User: How can a small helical binder grip a site that mixes greasy side chains with charged ones? The target is a FecR domain-containing protein from Alphaproteobacteria.

Target: MMPSRATLPPALLPALLAAASTLFGPSAAGAAGVVGRVDKVERQAVAVVEGQSRDMTPTGPVYFSDMIRTGGSSRLEAKLSDGTVLTLGEHAKLTVDEFVYKPERQGGKLGITVARGAFLFVGGKIEGPTGGNVAIRTAVGTLGVRGTTVWGGPIDGGFGVLVLDGLVTVNTPRGRVTLRKGEGTMVYSGRAPQKAAPWPEDRTKRAVATISFTPGR

Starting minibinder: MTPNEEALKELDRLLKEVKKLYLELLKELGDPEEALREMKKYIRREVGNSPIAIYLIYQLEKFEKERAARQ

This is the structural model for those sequences.
């Protein structure tokens, strides 16, 4: 069904091989607080618990309340037991503050705090179609998500939120905005979130670059 | 080169190639919905659900929406 002789050259996709994950198995919550697994690391990522640091490496665990940090020029991708995918850019700080996953009912609660840096969130089974099960707390406010792929992080002198799929409500002390697929907002210090609008291609590209892994690694 | 700079360069290259292939596929199939569906399958097969794949699919859908609006 592709054009019979149209093939993309192998060099088109030098960043391939990152993504073959089978972590949709049973929740690991009964296994000493494991909420997910590390898929990829570029350069340095650590988890800090009670002042002790653990290197985060591919296939390694993600524990509830790990304080995850990435270094300079670094990336981390992790998949939670419900299928949620979290990707962090450089100099990021993230904690999974709440994780209740009920595989038999396909719901639960997921709370994430991103204190610093850029991230991409791809919702899993906890999120569900009705919303209200997931909160992402950021430096500027709280994101409520439904059916979502969302990027958030520092950009253009403020904090950006871009919705690549689904619906996101951005709640700040200064105001609220709802973003649908293809829309973003900027939150500048002391101001309400800007009205939902499509982002320019350049801003979108720069956002995605912050959480992209280096090709051929 | 920093990872951000390297990623920007790669995203530009890949998007250009994906748009080119999409237009070829659109000519062959004659139906944008079918062509987009096949392109998404191709992209996901090649890079999985990586941030690169997400970006390429997002921009391709936007590209077709803008192209169709000029019709």
């Amino acid at each position: 069904m592709m054009p019979s002789r149209a093939t993309l050259p192998p060099a088109l996709l030098p960043a391939l091989l990152a993504a073959a994950s089978t972590l949709f198995g049973p929740s690991a919550a009964g296994a000493a607080g494991v909420v997910g697994r590390v898929d990829k690391v570029e350069r340095q990522a650590v988890a800090v618990v009670e002042g002790q640091s653990r290197d985060m490496t591919p296939t390694g665990p993600v524990y509830f309340s790990d304080m995850i940090r990435t270094g300079g020029s670094s990336r981390l991708e992790a998949k939670l037991s419900d299928g949620t995918v979290l990707t962090l850019g450089e100099h990021a700080k993230l904690t999974v503050d709440e994780f209740v996953y009920k595989p038999e009912r396909q719901g639960g609660k997921l709370g994430i705090t991103v204190a610093r840096g850029a991230f991409l969130f791809v919702g899993g089974k906890i999120e569900g179609p009705t919303g209200g099960n997931v909160a992402i707390r950021t430096a500027v406010g709280t994101l409520g998500v439904r059916g979502t792929t969302v990027w958030g992080g520092p950009i253009d002198g403020g904090f950006g939120v871009l919705v690549l799929d689904g619906l996101v409500t951005v709640n700040t002390p200064r105001g609220r905005v709802t973003l649908r697929k293809g829309e973003g907002t900027m939150v500048y210090s002391g101001r309400a979130p800007q009205k939902a609008a499509p982002w320019p291609e350049d801003r979108t590209k720069r956002a995605v670059a912050t959480i992209s892994f280096t090709p051929g690694r | 080169m920093t990872p951000n700079e390297e990623a920007l360069k790669e995203l530009d290259r890949l998007l250009k190639e994906v748009k080119k292939l999409y237009l070829e596929l659109l000519k062959e199939l004659g139906d944008p919905e079918e062509a987009l569906r096949e392109m998404k399958k191709y992209i996901r097969r090649e890079v999985g659900n990586s941030p690169i794949a997400i970006y390429l699919i997002y921009q391709l859908e936007k590209f077709e929406k803008e192209r169709a609006a000029r019709q």

Model: It has to cover nonpolar surface while leaving polar groups a partner or access to water. All structures and binding effects here are computed predictions, not measurements.

User: Could Leu14→Ala in the binder's first helix give it a tighter hold?

Model: Leu14 has no steady target contact, and the predicted hold stays similar. Alanine makes none either, so the larger side chain seems dispensable.

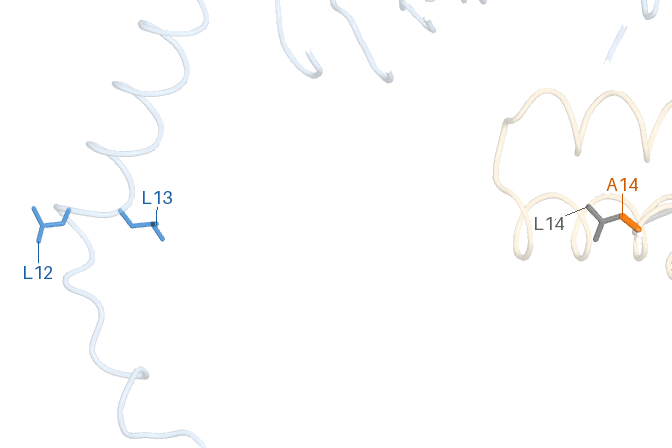
Leu14→Ala near target Leu12 and Leu13, with the old side chain gray, the new one orange and target residues blue. Only one of the repeated predictions is pictured each time, with dashes for its possible hydrogen bonds; the description keeps to bonds found in a majority of the models.

User: Does Leu21→Tyr, further along that helix, improve or worsen binding?

Model: Leu21 also lacks a steady partner, and the mutation looks neutral in the prediction. Tyrosine reaches target Thr7, Leu8 and Pro9, but touching this N-terminal stretch apparently adds little.

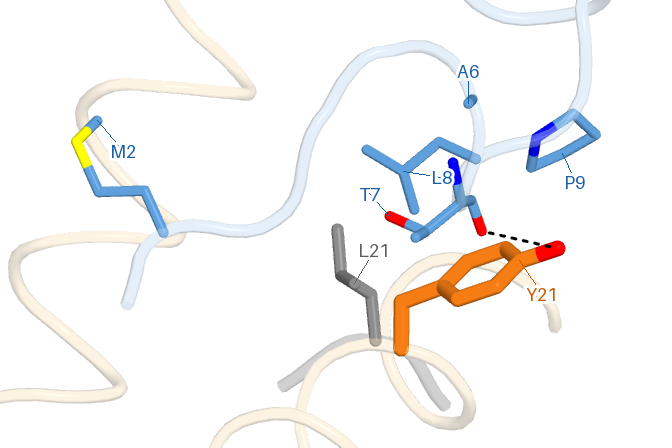
Leu21→Tyr beside target Thr7, Leu8 and Pro9.

User: Would Arg13→Phe make the binder bind any differently?

Model: Arg13, in helix 1, makes no lasting target contact. Predicted binding is essentially unchanged, and the ring finds no partner either.

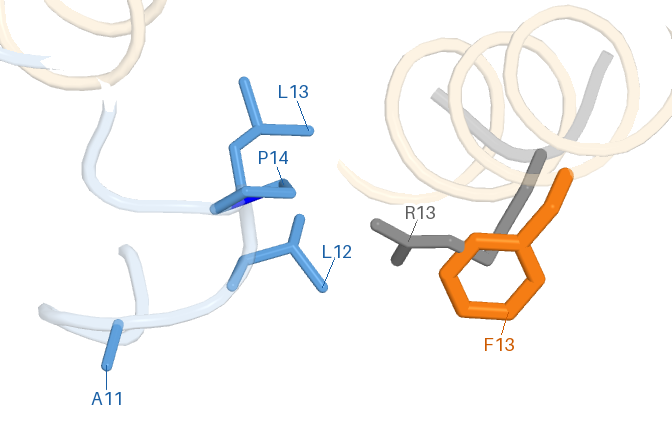
Arg13→Phe near target Leu12, Leu13 and Pro14.

User: What is the net effect of Pro51→Trp in helix 3?

Model: Pro51 rests on target Leu120 and Ile211. A net loss in binding is predicted. Tryptophan keeps both and adds target Val208 and Ser212, but the binder shifts. Despite new contacts elsewhere, its Leu11 and Tyr55 lose target Lys205, and its Tyr58 loses target Thr204. The bulky ring may lever the binder out of place.

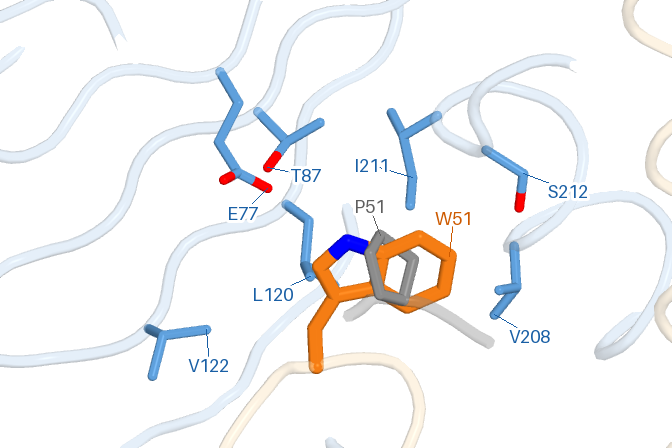
Pro51→Trp among target Leu120, Val208, Ile211 and Ser212.

User: Will Tyr58→His let the binder engage more strongly?

Model: Tyr58, in helix 3, lies against target Leu164, Gly182 and Thr204 and hydrogen-bonds to that glycine's backbone. Predicted engagement is far weaker. No reliable bound arrangement emerges, but histidine may be too short to supply the same packing and bond.

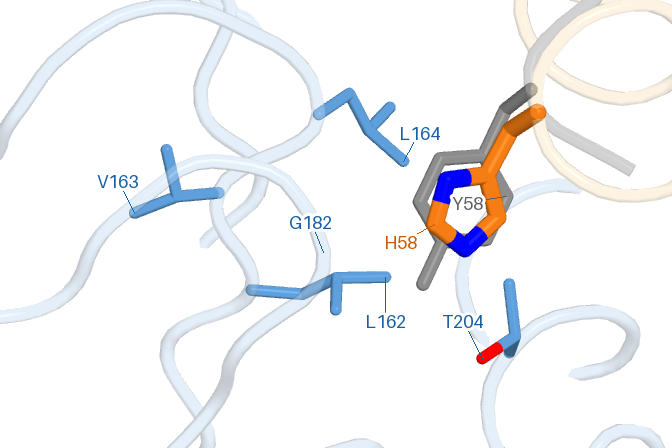
Tyr58→His near target Leu164, Gly182 and Thr204.

User: Could Tyr55→Gln, a turn earlier, tighten the hold?

Model: Tyr55 covers Thr204, Lys205 and Val208 on a target helix. The predicted hold is far looser, with the binder's placement uncertain. A polar amide is probably a poor cover for the valine and its neighbors' carbon atoms.

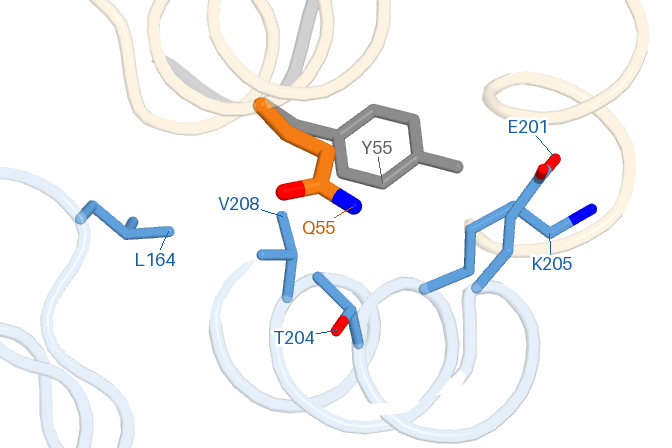
Tyr55→Gln facing target Thr204, Lys205 and Val208.

User: Does Glu28→Ile help or hurt?

Model: Glu28, late in helix 1, has no stable target partner. The computed effect is neutral, consistent with isoleucine having none either.

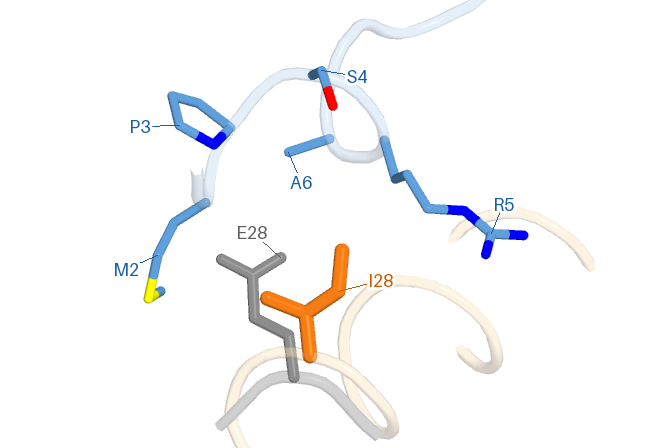
Glu28→Ile near target Pro3, Ser4 and Arg5.

User: Would the Glu10→Val mutant bind differently from the best design so far?

Model: Glu10, in helix 1, touches target Pro215. Expected binding is about the same. Valine keeps that contact, suggesting it needs no charge. The binder shifts, bringing its Leu21 and Tyr42 against target Pro9 without evident benefit.

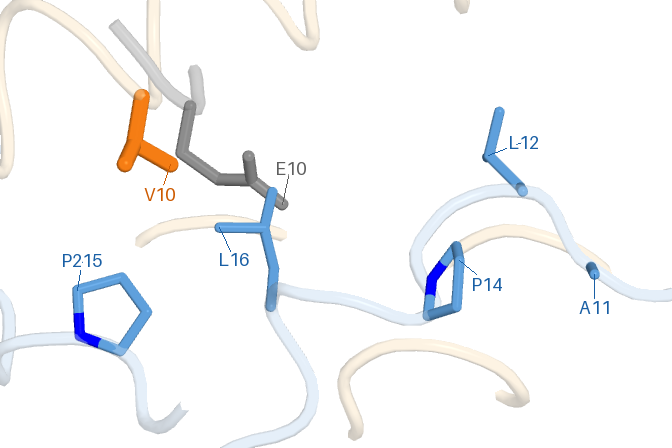
Glu10→Val near target Pro215, Pro14 and Leu16.

User: What does Leu21→Met do overall?

Model: Leu21 has no regular contact to lose, and no net effect is predicted. Methionine also fails to settle against the target.

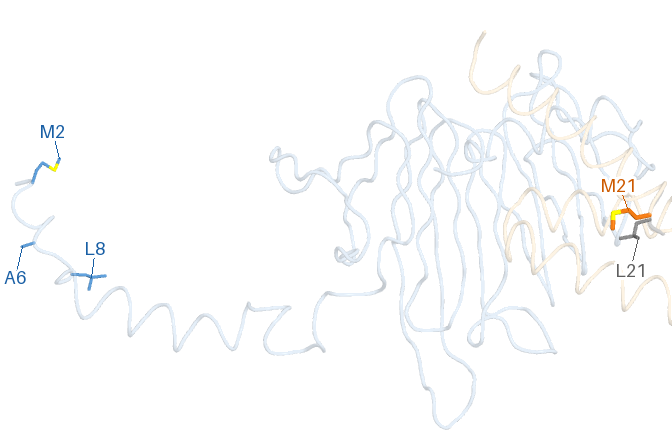
Leu21→Met near target Met2, Ala6 and Leu8.

User: Will Tyr55→Met strengthen engagement?

Model: This replaces the ring over target Thr204, Lys205 and Val208, and the mutant is predicted to engage about as strongly. Methionine retains only the valine, while helix 1 trades some contacts for others, including a salt bridge from binder Lys19 to target Glu201. Set beside glutamine, this suggests that nonpolar coverage matters more than aromaticity.

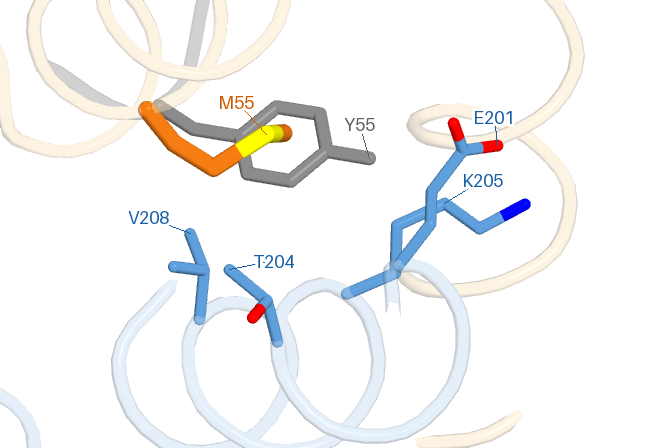
Tyr55→Met facing target Glu201, Thr204, Lys205 and Val208.

User: Could Glu61→Phe give a firmer grip?

Model: Glu61, in helix 3, forms a salt bridge with target Lys181. The modelled grip is looser. The new complex is too uncertain to read, but losing the charge pair is a plausible cause.

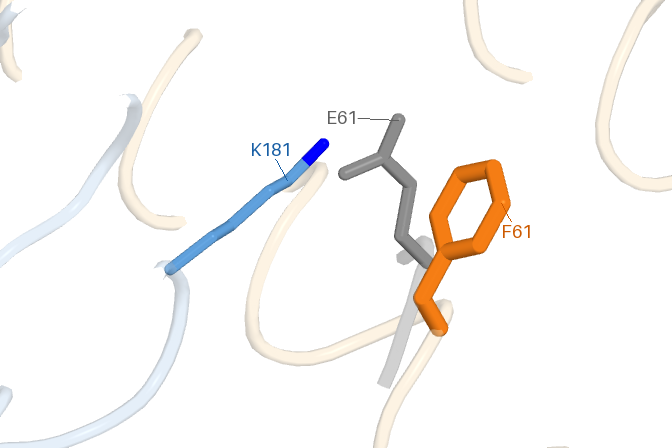
Glu61→Phe beside target Lys181.

User: Does Asn4→Trp improve or worsen binding?

Model: Asn4, early in helix 1, hydrogen-bonds to target Arg75. Predicted binding worsens. Tryptophan lies instead on target Arg206, Ala209 and Thr210, the binder shifts, and its Ala7 loses target Ala209. The added packing apparently cannot repay those losses.

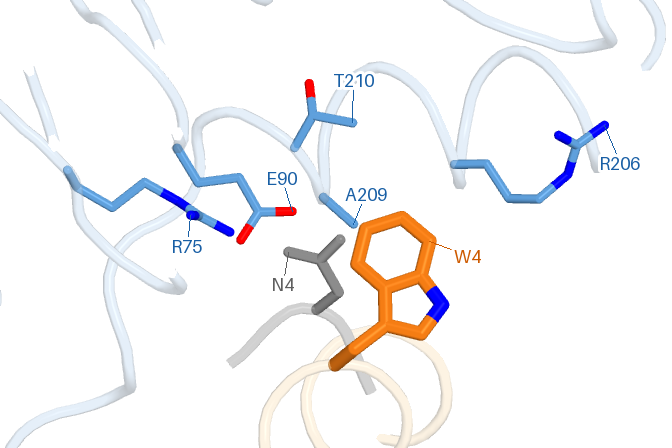
Asn4→Trp among target Arg75, Arg206, Ala209 and Thr210.

User: Would Leu11→Phe make any difference?

Model: Leu11, in helix 1, nestles against target Lys205, Val208 and Ala209. Essentially no difference is predicted. Phenylalanine touches the same residues, so extra bulk seems to offer nothing. The starting sequence remains the best design so far.

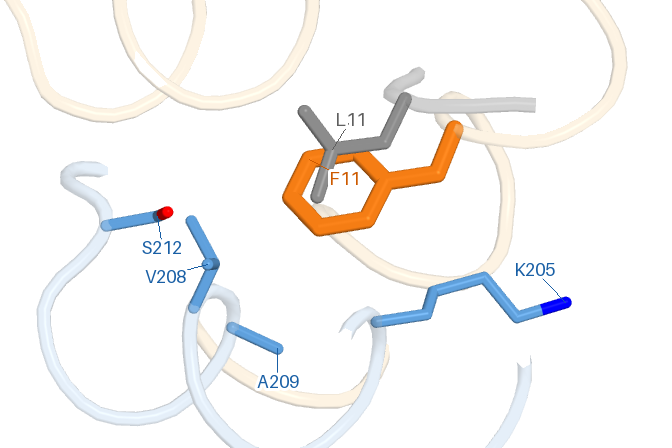
Leu11→Phe against target Lys205, Val208 and Ala209.

User: What is the net effect of Leu11→Met?

Model: Replacing that same leucine on target Lys205, Val208 and Ala209 gives a large predicted gain. Methionine keeps those partners, and binder Ile52 now reaches target Ser212. The contacts hardly explain so large a change, though a flexible, unbranched chain may fit better than leucine or phenylalanine. Met11 is carried forward.

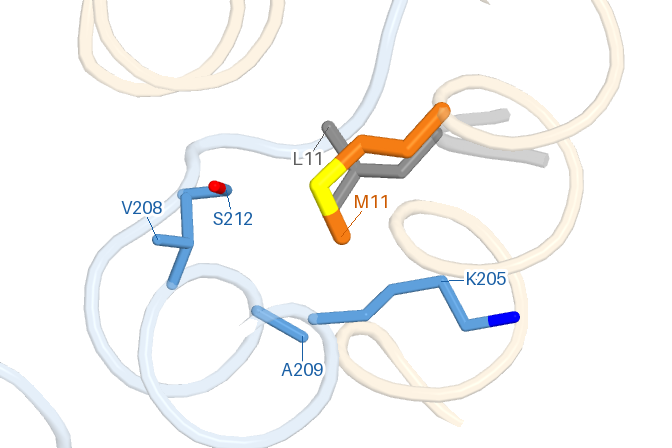
Leu11→Met with target Lys205, Val208, Ala209 and Ser212.

User: Will adding Lys41→Trp make it engage more strongly?

Model: Lys41, in helix 2, has no persistent target contact. Computed binding is about as strong as before, and tryptophan gains no partner, so lysine stays.

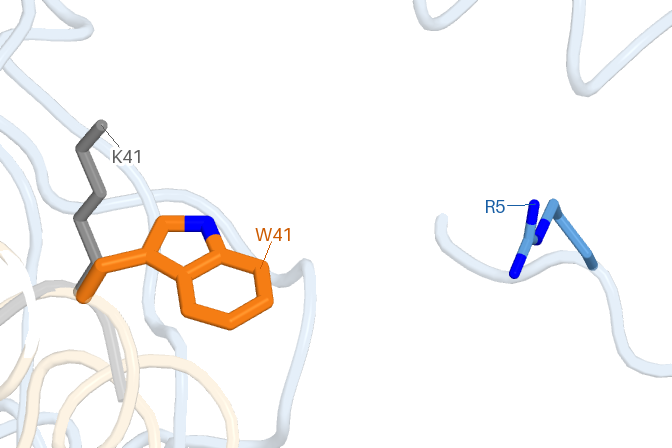
Lys41→Trp near target Arg5.

User: Could Pro51→Gln tighten the hold of the Met11 design?

Model: Proline sits on target Leu120 and Ile211, and replacing it gives a tighter predicted hold. Glutamine hydrogen-bonds to target Thr87 and lies against target Ile211, Ser212 and Phe213. As the binder shifts, its Asn49 bonds to the backbone of target Phe213 and its Glu6 meets target Thr214, while its Ile52 and Ile54 lose target Ser212 and Thr149, respectively. A slender polar side chain seems to suit this spot better than tryptophan's bulk. Gln51 is kept.

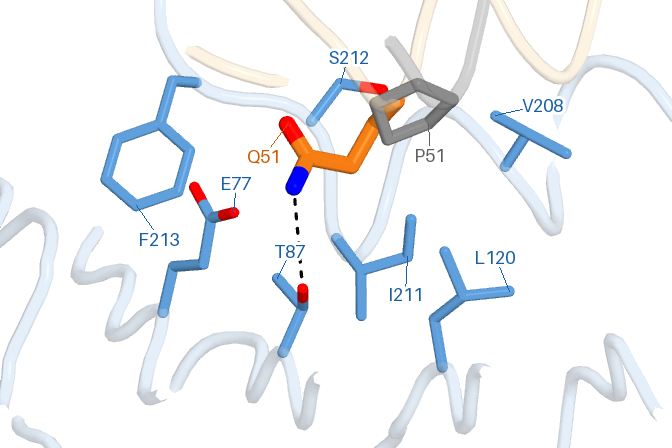
Pro51→Gln among target Thr87, Leu120, Ile211, Ser212 and Phe213.

User: With Met11 and Gln51 present, does Tyr55→Gln help or hurt?

Model: It again removes the ring covering target Thr204, Lys205 and Val208, and predicted binding worsens greatly, with no dependable placement. The need for nonpolar packing apparently persists, so Tyr55 stays.

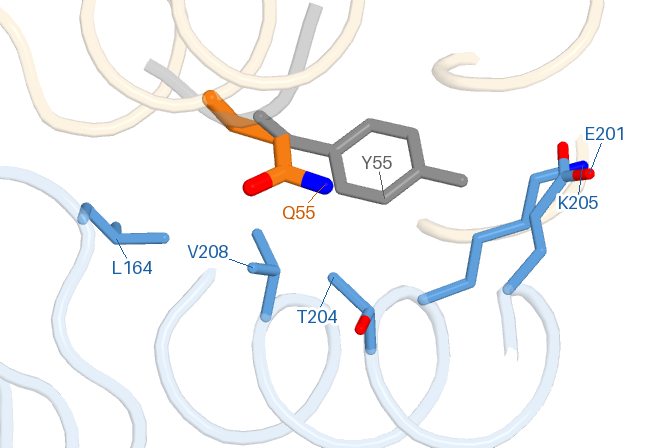
Tyr55→Gln near target Leu164, Thr204, Lys205 and Val208.

User: Would Ser50→Arg change binding relative to the best design so far?

Model: Ser50, at the start of helix 3, only grazes target Glu77. The mutant is predicted to bind more strongly. The binder shifts, and arginine stretches across target Glu77 and Val85, forming a salt bridge with the glutamate. That pairing and packing probably outweigh repulsion from nearby target Lys79. Arg50 is kept.

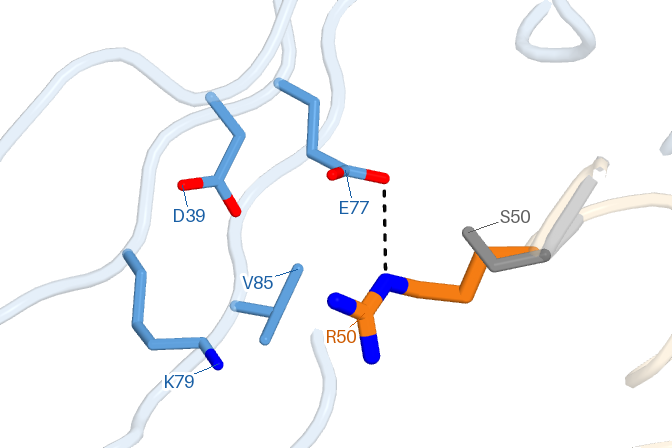
Ser50→Arg near target Asp39, Glu77, Lys79 and Val85.

User: Which design comes out best overall?

Model: The Leu11→Met/Ser50→Arg/Pro51→Gln mutant, which has a confidently modelled interface and is predicted to bind far better than the start.

Its sequence: MTPNEEALKEMDRLLKEVKKLYLELLKELGDPEEALREMKKYIRREVGNRQIAIYLIYQLEKFEKERAARQ

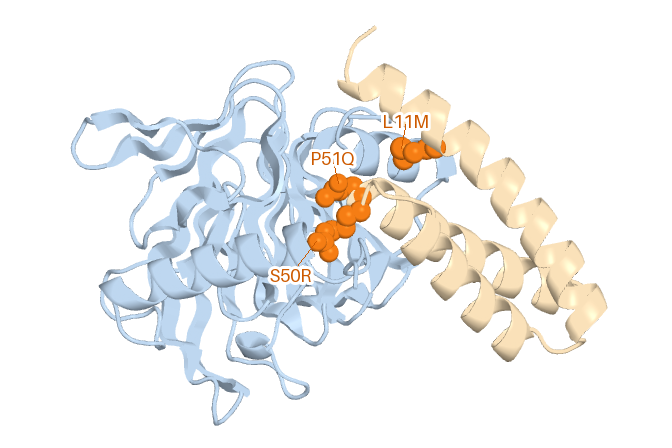
The whole final complex, with the target pale blue, the binder pale orange and the side chains that differ from the start as orange spheres.

User: What does this target want from a binder?

Model: The predictions favor nonpolar coverage of the target helix around Lys205, Val208 and Ala209. The binder supplies it through Leu8, methionine at 11 and tyrosine at 55, where methionine is also tolerated. Binder Tyr58 adds a ring that both packs and bonds to the backbone of target Gly182.

Around that core, they favor matched polar partners: binder Asn4 with target Arg75, binder Glu61 with target Lys181, binder Arg50 with target Glu77, and binder Gln51 with target Thr87 and, in the final complex, Glu77 too.

They disfavor glutamine at binder position 55, histidine at 58, and large aromatics at 4, 51 or 61. The substitutions at 10, 13, 14, 21, 28 and 41 change little, and added contacts alone are a poor guide to predicted binding.